The target was a TfoX/Sxy family protein from Pseudomonadota, possibly a single domain of it: MRSALASRKGIVEKKMFGGYCWMLNGNMLCGVEVGRFMFRVGPTLEPAALARPGASPMDITGRPMRGFVWVSAPNALGADLDRWIDLASEYVGALPSK

The starting binder was an antibody Fv: VH: EVQLQQSGPELVKPGASVKMSCKASGYTFTNHFMHWVKQKPGQGLEWIGYISLLFDRIKYNEKFKGKATLTSDKSSSTAYMELSSLTSEDSAVYYCARISLESYWGQGTLVTVSA VL: DIVMTQSPATLSVTPGDRVSLSCRASQSIIIELHWYRQKSHESPRLLIKYATTLASGIPSRFSGSGSGSDFTLSINSVEPEDVGVYYCQNDWSSVKTFGSGTKLEIK

In silico complex, binder last:
Amino acid sequence: MRSALASRKGIVEKKMFGGYCWMLNGNMLCGVEVGRFMFRVGPTLEPAALARPGASPMDITGRPMRGFVWVSAPNALGADLDRWIDLASEYVGALPSK
Amino acid sequence: EVQLQQSGPELVKPGASVKMSCKASGYTFTNHFMHWVKQKPGQGLEWIGYISLLFDRIKYNEKFKGKATLTSDKSSSTAYMELSSLTSEDSAVYYCARISLESYWGQGTLVTVSA
Amino acid sequence: DIVMTQSPATLSVTPGDRVSLSCRASQSIIIELHWYRQKSHESPRLLIKYATTLASGIPSRFSGSGSGSDFTLSINSVEPEDVGVYYCQNDWSSVKTFGSGTKLEIK
């Protein structure tokens, strides 16, 4: 994850409960924890994202996180990681800065 | 007010190269992708590739690898495409475009390859 | 690469007709399908994104339906300004592909 996001303008790494996340202009972009990755793809793309291998709905604190998906680590390595980051950045890159 | 302003038409000889530009305004250039699309006269649209300005990642349609080279200048908010070893098959209008959640297209750059 | 097959190649209609344009993907692309219209001598314009979502500024007579590999663009009452070529575009893979287009003409 870090090498794919290496010091890009507007990217800030933060420690999160259970792992790390990366913010783009103040908006959560993606994250990692043991065995899985998180991507913010947005509500419009979420149904299509969930159909991809290893994707599942994200539920934090017992509530669905709309526009967020979990991806199992084996399904988000190499070129698959780059594709997931690209999907998330298309949505998050269009959001207003925080 | 989003605009993609492309460079003017090019008349070039076979075997030469041409480099065209696409200047973006009205949005944060580095947060988005820039796509390039070919359209031969009277024909359909053909995707060439994209450059992710956020990550400097480039993806090409396999058909255009070795033909097209995508670059950018983030300080001037300008994307570039260079076409090499030109033939008559490269005569087309070339569009730059921002695609996905929002769609914005340049006006196109006409390239004419003529002996 | 995902092949996008559009039909019919040409559609001749009378203003006020309801029309449907077909797009088929060679594999499931879920909802990652976009529709564009290109009028003569103009750049393409996005009509429908993600199979069903109307793009900003597009009249409500346009609508999209379908998922998986079969998609439809509908115009519920064709107007003369709708003449042009309609393209579908796969956005599922990192390699994007367009259909060959459907030309809409007025009789």

The site combined an acidic helical face (D82, D86, E90), a hydrophobic patch (L5, L24, I85) beside R8, and a second helix (L45, A48, A51) leading to loop residue R52. The heavy chain covered the first two regions and the light chain the third. Binder residues carry H: or L: and are numbered sequentially along each chain; target residues have no prefix.

Every structure and outcome here reflects a computer model's view of the interface, not a laboratory measurement. Each variant was built on and compared with the reference, the best design up to that point.

## Variant 1

H:L54F enlarged a CDR-H2 leucine that rested on L24, while L:E32L replaced a CDR-L1 glutamate that touched L45 and A48 and formed a salt bridge with R52. Given these replacements, the binder was predicted to bind far worse. No reliable pose emerged. Lost charge pairing or crowding by the new ring could have been responsible.

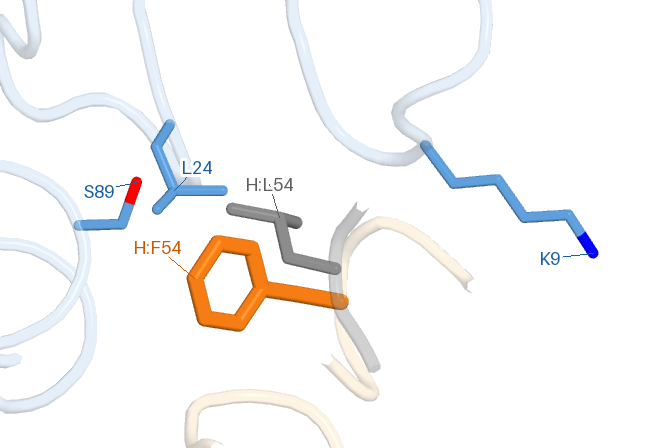
H:L54F is shown near K9, L24 and S89, with the old side chain gray, the new one orange and target residues blue. Here and below, any dashes link polar atoms that lie close in one sampled model; the text counts only contacts that most of the models share.

## Variant 2

H:L54F and L:E32L again altered the contacts with L24 and R52, now joined by H:L101F at a CDR-H3 leucine lying against E90 and Y91. Once these were made, the modelled grip was far looser than the reference's. The binder's placement was uncertain, and the extra aromatic ring evidently did not rescue the pair.

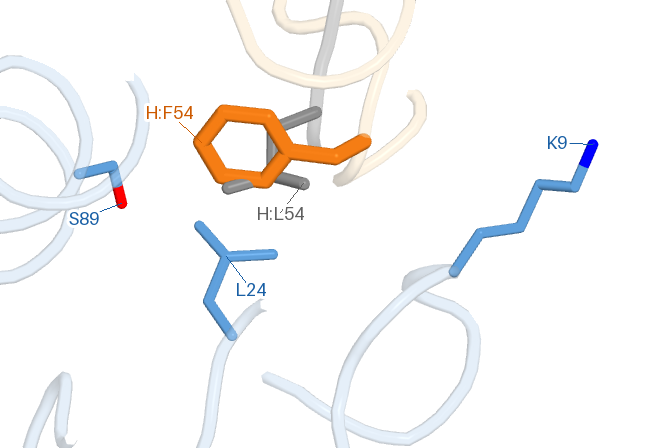
H:L54F is shown with K9, L24 and S89.

## Variant 3

H:N31V changed a CDR-H1 asparagine next to G93, H:L54Y changed the leucine on L24, and L:S94W changed a CDR-L3 serine that grazed R83. By prediction, this variant might well bind less tightly than the reference. It had no dependable pose. The added aromatic bulk may have been hard to accommodate, but no single replacement could be blamed.

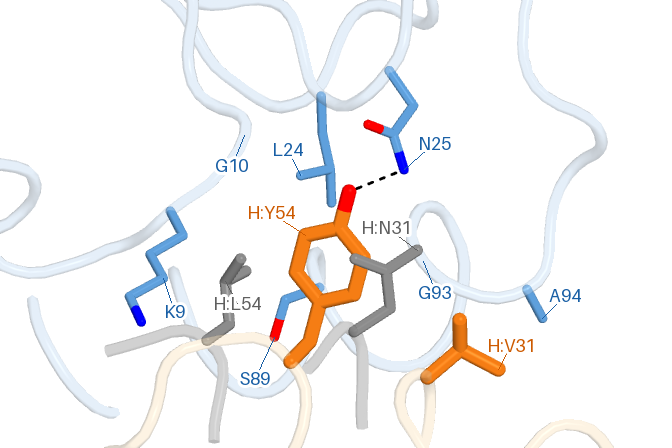
H:L54Y and H:N31V are shown among K9, G10, L24, N25, S89, G93 and A94.

## Variant 4

L:E32L removed the carboxylate paired with R52. In CDR-L3, L:W92Y replaced a tryptophan that lay against R52 and hydrogen-bonded to it through the backbone, and L:S93T changed a serine at the edge of R83. With these, the binder was expected to bind far less tightly. The model could not place it confidently, perhaps because both partners of R52 had changed together.

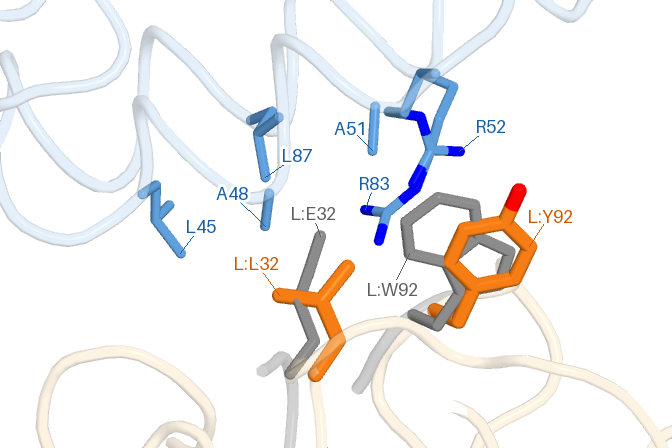
L:E32L and L:W92Y are shown with L45, A48, A51, R52, R83 and L87.

## Variant 5

L:E32L and L:W92Y replaced the same glutamate and tryptophan beside R52, leaving L:S93 intact. The pair sharply weakened predicted affinity. The pose was again unresolved, so L:S93T was not needed for the previous loss. Every variant containing L:E32L so far had fared badly, suggesting that the starting design relied on that salt bridge.

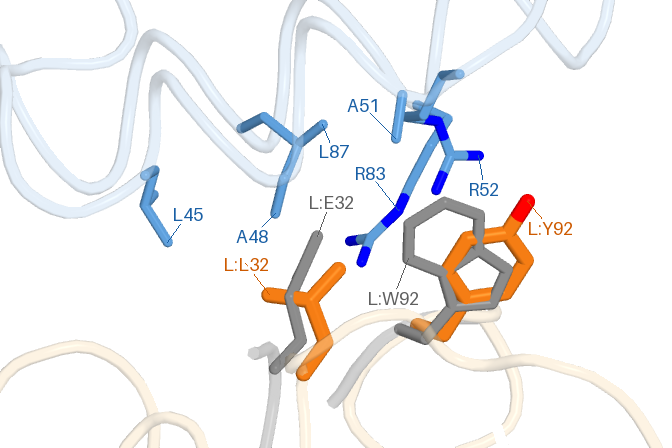
L:E32L and L:W92Y are shown beside L45, A48, A51, R52, R83 and L87.

## Variant 6

H:L54F enlarged the leucine on L24, and H:S100L replaced a CDR-H3 serine that only brushed E90. These changes greatly decreased computed affinity, and no convincing complex formed. L:E32 was intact here, so the starting arrangement may also have lacked room for one or both larger side chains.

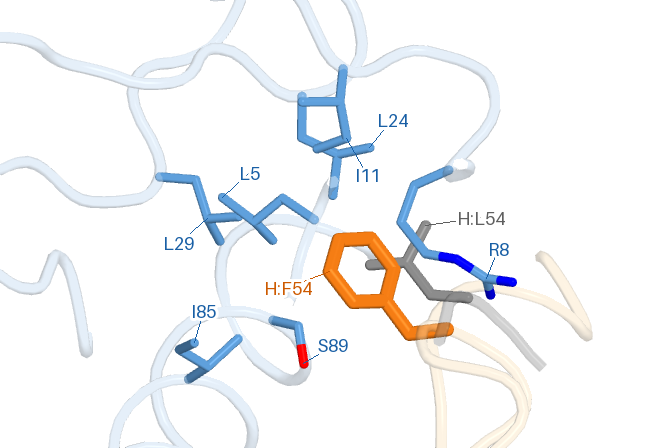
H:L54F is shown with L5, R8, I11, L24, L29, I85 and S89.

## Variant 7

H:N31E put a charge next to G93, L:Y50L removed a CDR-L2 ring lying on T44 and L45, and L:D91Q neutralized a CDR-L3 aspartate with no persistent target contact. Given this set, the binder was predicted to bind far worse. No trustworthy pose remained to explain it, though lost aromatic packing or added negative charge near an acidic helix could have contributed.

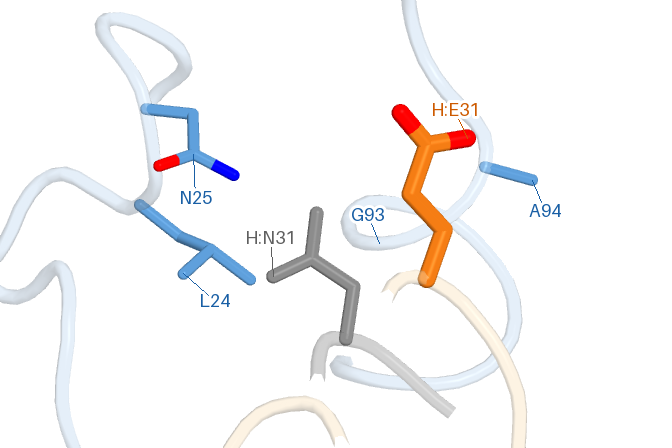
H:N31E is shown near L24, N25, G93 and A94.

## Variant 8

H:F33L shrank a CDR-H1 phenylalanine lying on D86 and E90. H:E102R reversed the charge of a CDR-H3 residue with no lasting contact, and L:W92Y replaced the tryptophan against R52. Once these were made, the modelled grip was tighter, and the variant became the reference.

H:L33 kept the packing and added a backbone hydrogen bond to E90, while L:Y92 preserved the tryptophan's interactions with R52. H:H32 gained packing and a hydrogen bond with E90, and H:L54 reached I11. The smaller leucine may have let CDR-H1 settle closer to the helix. H:R102 had no steady partner, although its charge plausibly suited the acidic face. None of these contributions was isolated.

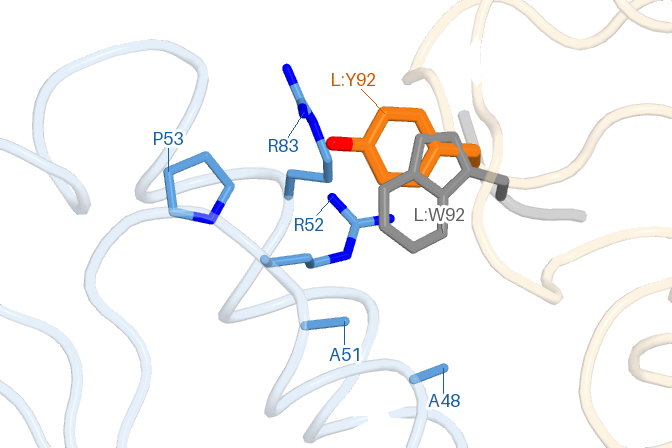
L:W92Y is shown with A48, A51, R52, P53 and R83.

## Variant 9

H:L101F enlarged a leucine now touching T44 and Y91. L:I30T replaced a CDR-L1 isoleucine on A51, and L:E32L replaced the glutamate that touched A48 and paired with R52. By prediction, this variant might well bind more tightly than the reference, and all three replacements were carried forward.

The pose shifted. H:F101 lay on T44 and L45 with a backbone hydrogen bond to E90, L:T30 only skimmed A51, and L:L32 packed against R52. H:H32 moved its hydrogen bond from E90 to D86 and touched S89, H:L33 reached D82, and H:N31 left G93. In this design L:D91 formed a salt bridge with R52. That alternative partner may explain why L:E32L was tolerated here, unlike in the starting background.

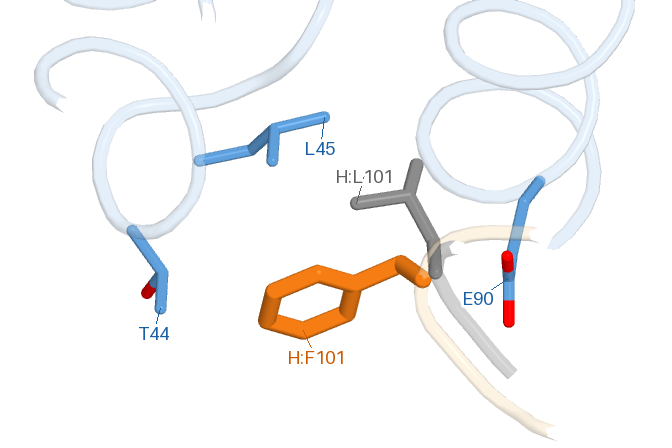
H:L101F is shown with T44, L45 and E90, with the old binder laid onto the new pose.

## Variant 10

H:N31Q lengthened an asparagine that now hydrogen-bonded to R8 and, through its backbone, to S89, which it also packed against. L:D91W replaced the aspartate holding R52 by a salt bridge and a backbone hydrogen bond. With these, the binder was expected to bind far less tightly. Its position was poorly defined. Leaving R52 without either acidic partner was a likely cause, though glutamine's extra length may also have mattered.

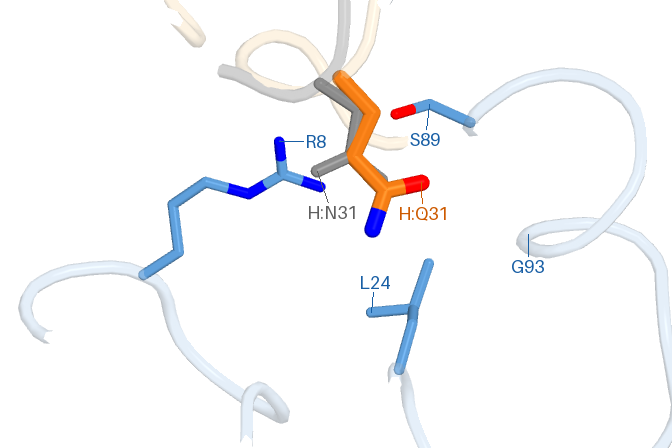
H:N31Q is shown near R8, L24, S89 and G93, with the variant laid onto the earlier design's pose.

## Variant 11

H:L54F and H:S100L repeated the replacements of variant 6. By now H:L54 lay among A4, L5, R8 and I85, and H:S100 hydrogen-bonded to E90. The pair improved predicted affinity, giving a new reference.

H:F54 packed against L5, R8, L29 and I85, and H:L100 against R83 and D86. The backbone of H:T30 gained a hydrogen bond to R8. H:F101 gave up T44 and its hydrogen bond to E90 but packed on E90, while H:R57 lost its packing on D82. The shifted pose had probably brought H:54 to a hydrophobic pocket with room for a ring, which would explain why identical replacements fared so differently.

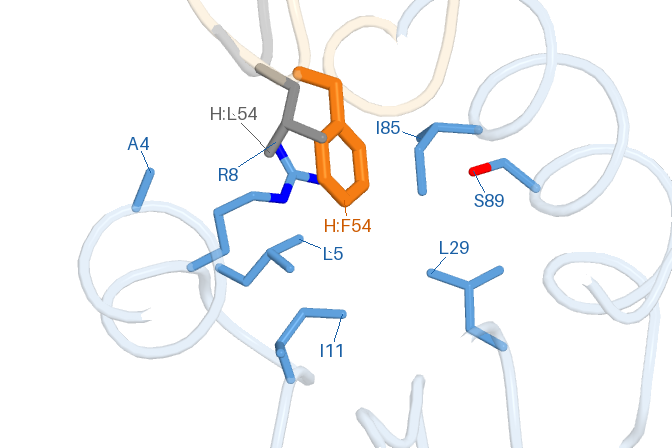
H:L54F is shown among A4, L5, R8, I11, L29, I85 and S89.

## Variant 12

H:N31V replaced the asparagine bonded to R8 and resting on S89, L:D91Q neutralized the partner of R52, and L:S94Q lengthened a serine that grazed A79. These changes greatly decreased computed affinity and left no credible pose. Valine has no side-chain hydrogen bonds to offer and glutamine cannot form a salt bridge, so the hold on both arginines probably suffered.

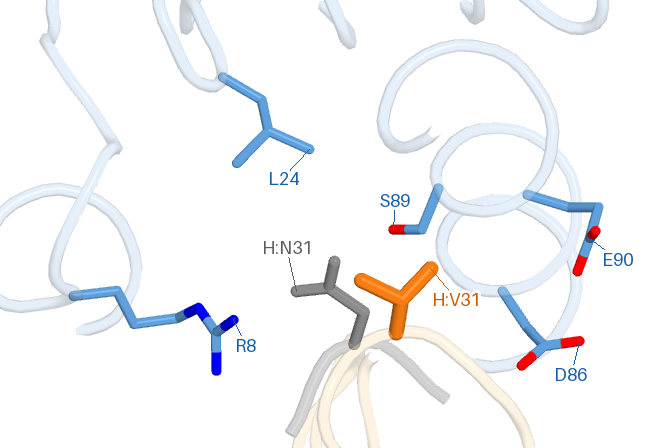
H:N31V is shown with R8, L24, D86, S89 and E90, with the variant laid onto the earlier design's pose.

## Variant 13

In CDR-H2, H:Y50D replaced a tyrosine that packed on and hydrogen-bonded to D82, and H:F55Y added a hydroxyl to a ring among L5, L81, D82 and I85. L:D91Q again altered the partner of R52. Given these, the binder was predicted to bind far worse, with no settled pose. Repulsion from D82, a buried hydroxyl and the lost salt bridge were all plausible causes.

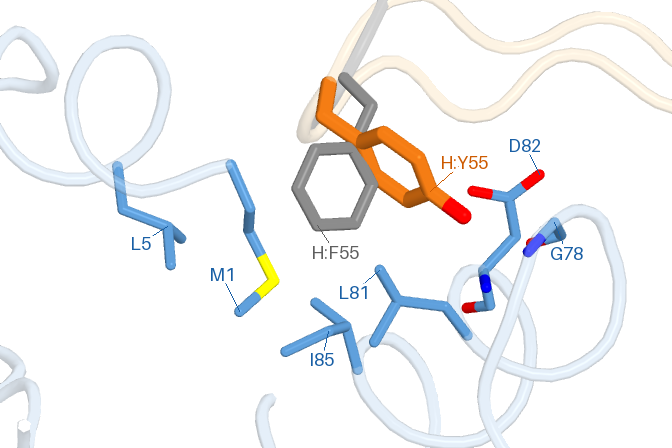
H:F55Y is shown among M1, L5, G78, L81, D82 and I85, with the variant laid onto the earlier design's pose.

## Variant 14

H:F54T shrank the ring against L5, R8, L29 and I85. H:R57I replaced a CDR-H2 arginine paired with D82, and H:F101Y added a hydroxyl to the ring on L45 and E90. Once these were made, the modelled grip was far looser than the reference's. The arrangement was unresolved, but threonine would probably underfill the pocket, and isoleucine could not balance the charge of D82.

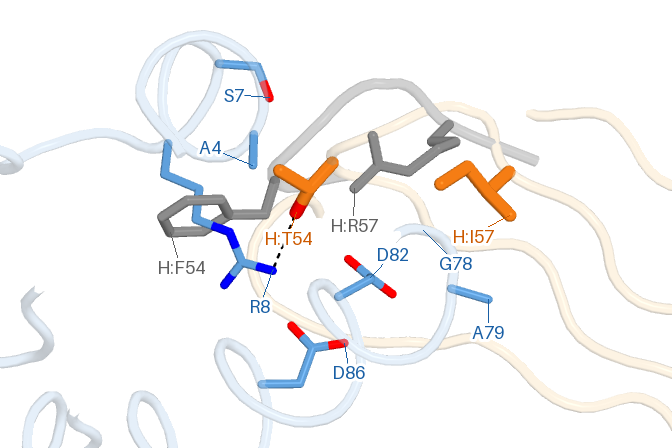
H:F54T and H:R57I are shown with A4, S7, R8, G78, A79, D82 and D86.

## Variant 15

H:R57Q neutralized the arginine paired with D82, and H:F101Y again changed the ring on L45 and E90. By prediction, this variant might well bind far less tightly than the reference. It lacked a reliable pose even with H:F54 retained. The missing charge, the added hydroxyl or both could have accounted for that.

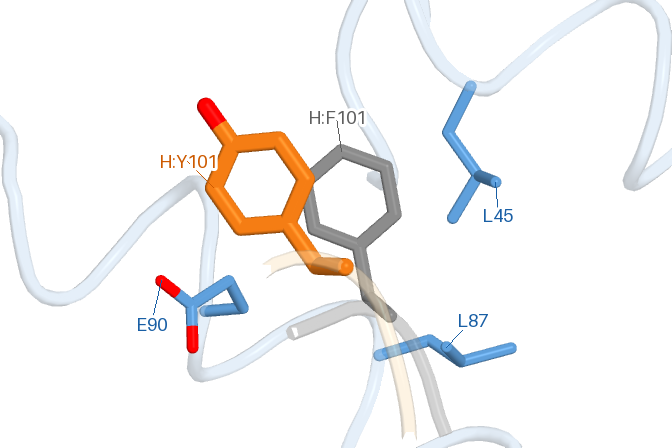
H:F101Y is shown near L45, L87 and E90, with the variant laid onto the earlier design's pose.

## Variant 16

In CDR-H3, H:R98P and H:R102L replaced arginines that by this stage both formed salt bridges with E90, and H:L100W enlarged the leucine on R83 and D86. With these, the binder was expected to bind far less tightly, and it could not be placed with confidence. E90 would have lost its positive partners, while proline and tryptophan may have distorted the loop.

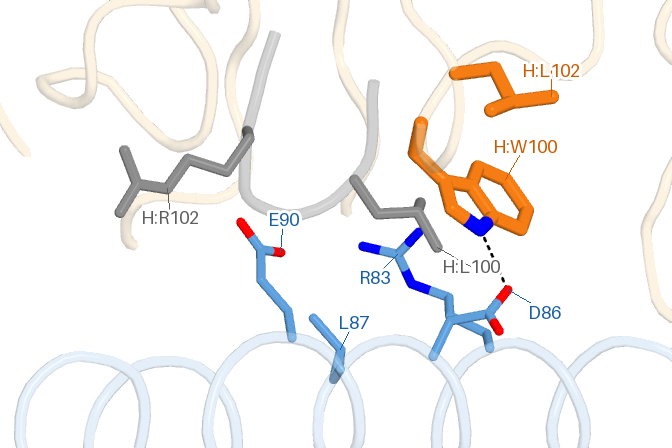
H:L100W and H:R102L are shown with R83, D86, L87 and E90.

## Variant 17

H:N31F replaced the asparagine contacting R8 and S89. H:L33Y enlarged a leucine that lay on D82 and D86 and bonded to D86 through its backbone, and L:S93P changed a serine with no regular contact. The combination sharply weakened predicted affinity and gave no clear pose. The rings may have crowded CDR-H1 against the helix, although proline could also have reshaped CDR-L3.

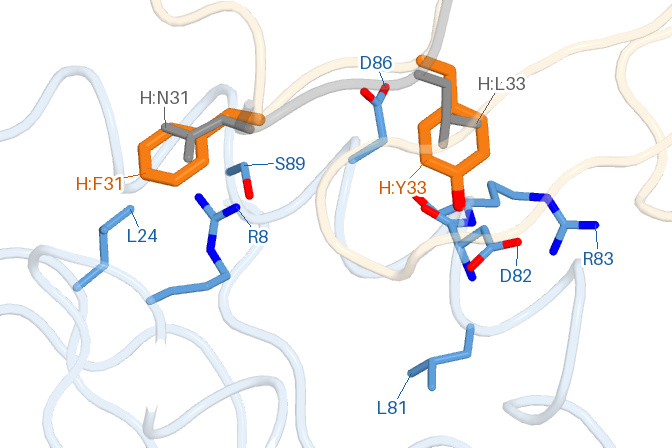
H:N31F and H:L33Y are shown with R8, L24, L81, D82, R83, D86 and S89, with the variant laid onto the earlier design's pose.

## The best design and what the target favored

Variant 11 was the best overall, with a confidently modelled interface and far better predicted binding than the start. It carried H:F33L, H:L54F, H:S100L, H:L101F, H:E102R, L:I30T, L:E32L and L:W92Y.

Its sequence was: VH: EVQLQQSGPELVKPGASVKMSCKASGYTFTNHLMHWVKQKPGQGLEWIGYISLFFDRIKYNEKFKGKATLTSDKSSSTAYMELSSLTSEDSAVYYCARILFRSYWGQGTLVTVSA VL: DIVMTQSPATLSVTPGDRVSLSCRASQSITILLHWYRQKSHESPRLLIKYATTLASGIPSRFSGSGSGSDFTLSINSVEPEDVGVYYCQNDYSSVKTFGSGTKLEIK

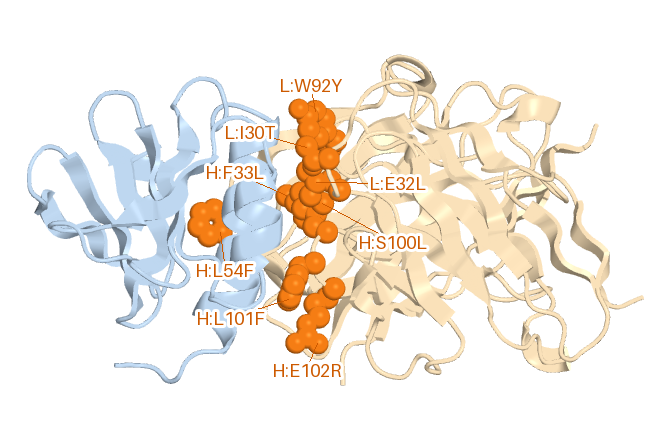
The whole final complex is shown with the target pale blue, the binder pale orange and side chains that differ from the start as orange spheres.

The predictions favored positive and hydrogen-bonding groups along the acidic helix: H:R57 and H:Y50 at D82, H:H32 at D86, and H:R98 and H:R102 at E90. Leucines at H:33 and H:100 fitted against that helix. Phenylalanines at H:54 and H:55 suited the hydrophobic patch around L5 and I85, and another at H:101 covered L45.

The target's arginines were best served by a short polar side chain, H:N31, at R8, and by an acid, L:D91, at R52, with L:L32 packed alongside. L:I31, L:Y50 and L:Y92 covered the neighboring surface from L45 to P53. L:K96 remained close to R83, a possible repulsion that was never tested.

The predictions argued against removing those charge pairs, placing an acid beside D82, shrinking H:F54, adding hydroxyls at H:55 or H:101, or putting bulky rings at H:31, H:33 or H:100. Because replacements always came in groups, these preferences were inferences. They also depended on the pose: H:L54F, H:S100L and L:E32L appeared in favored designs only once their surroundings had changed.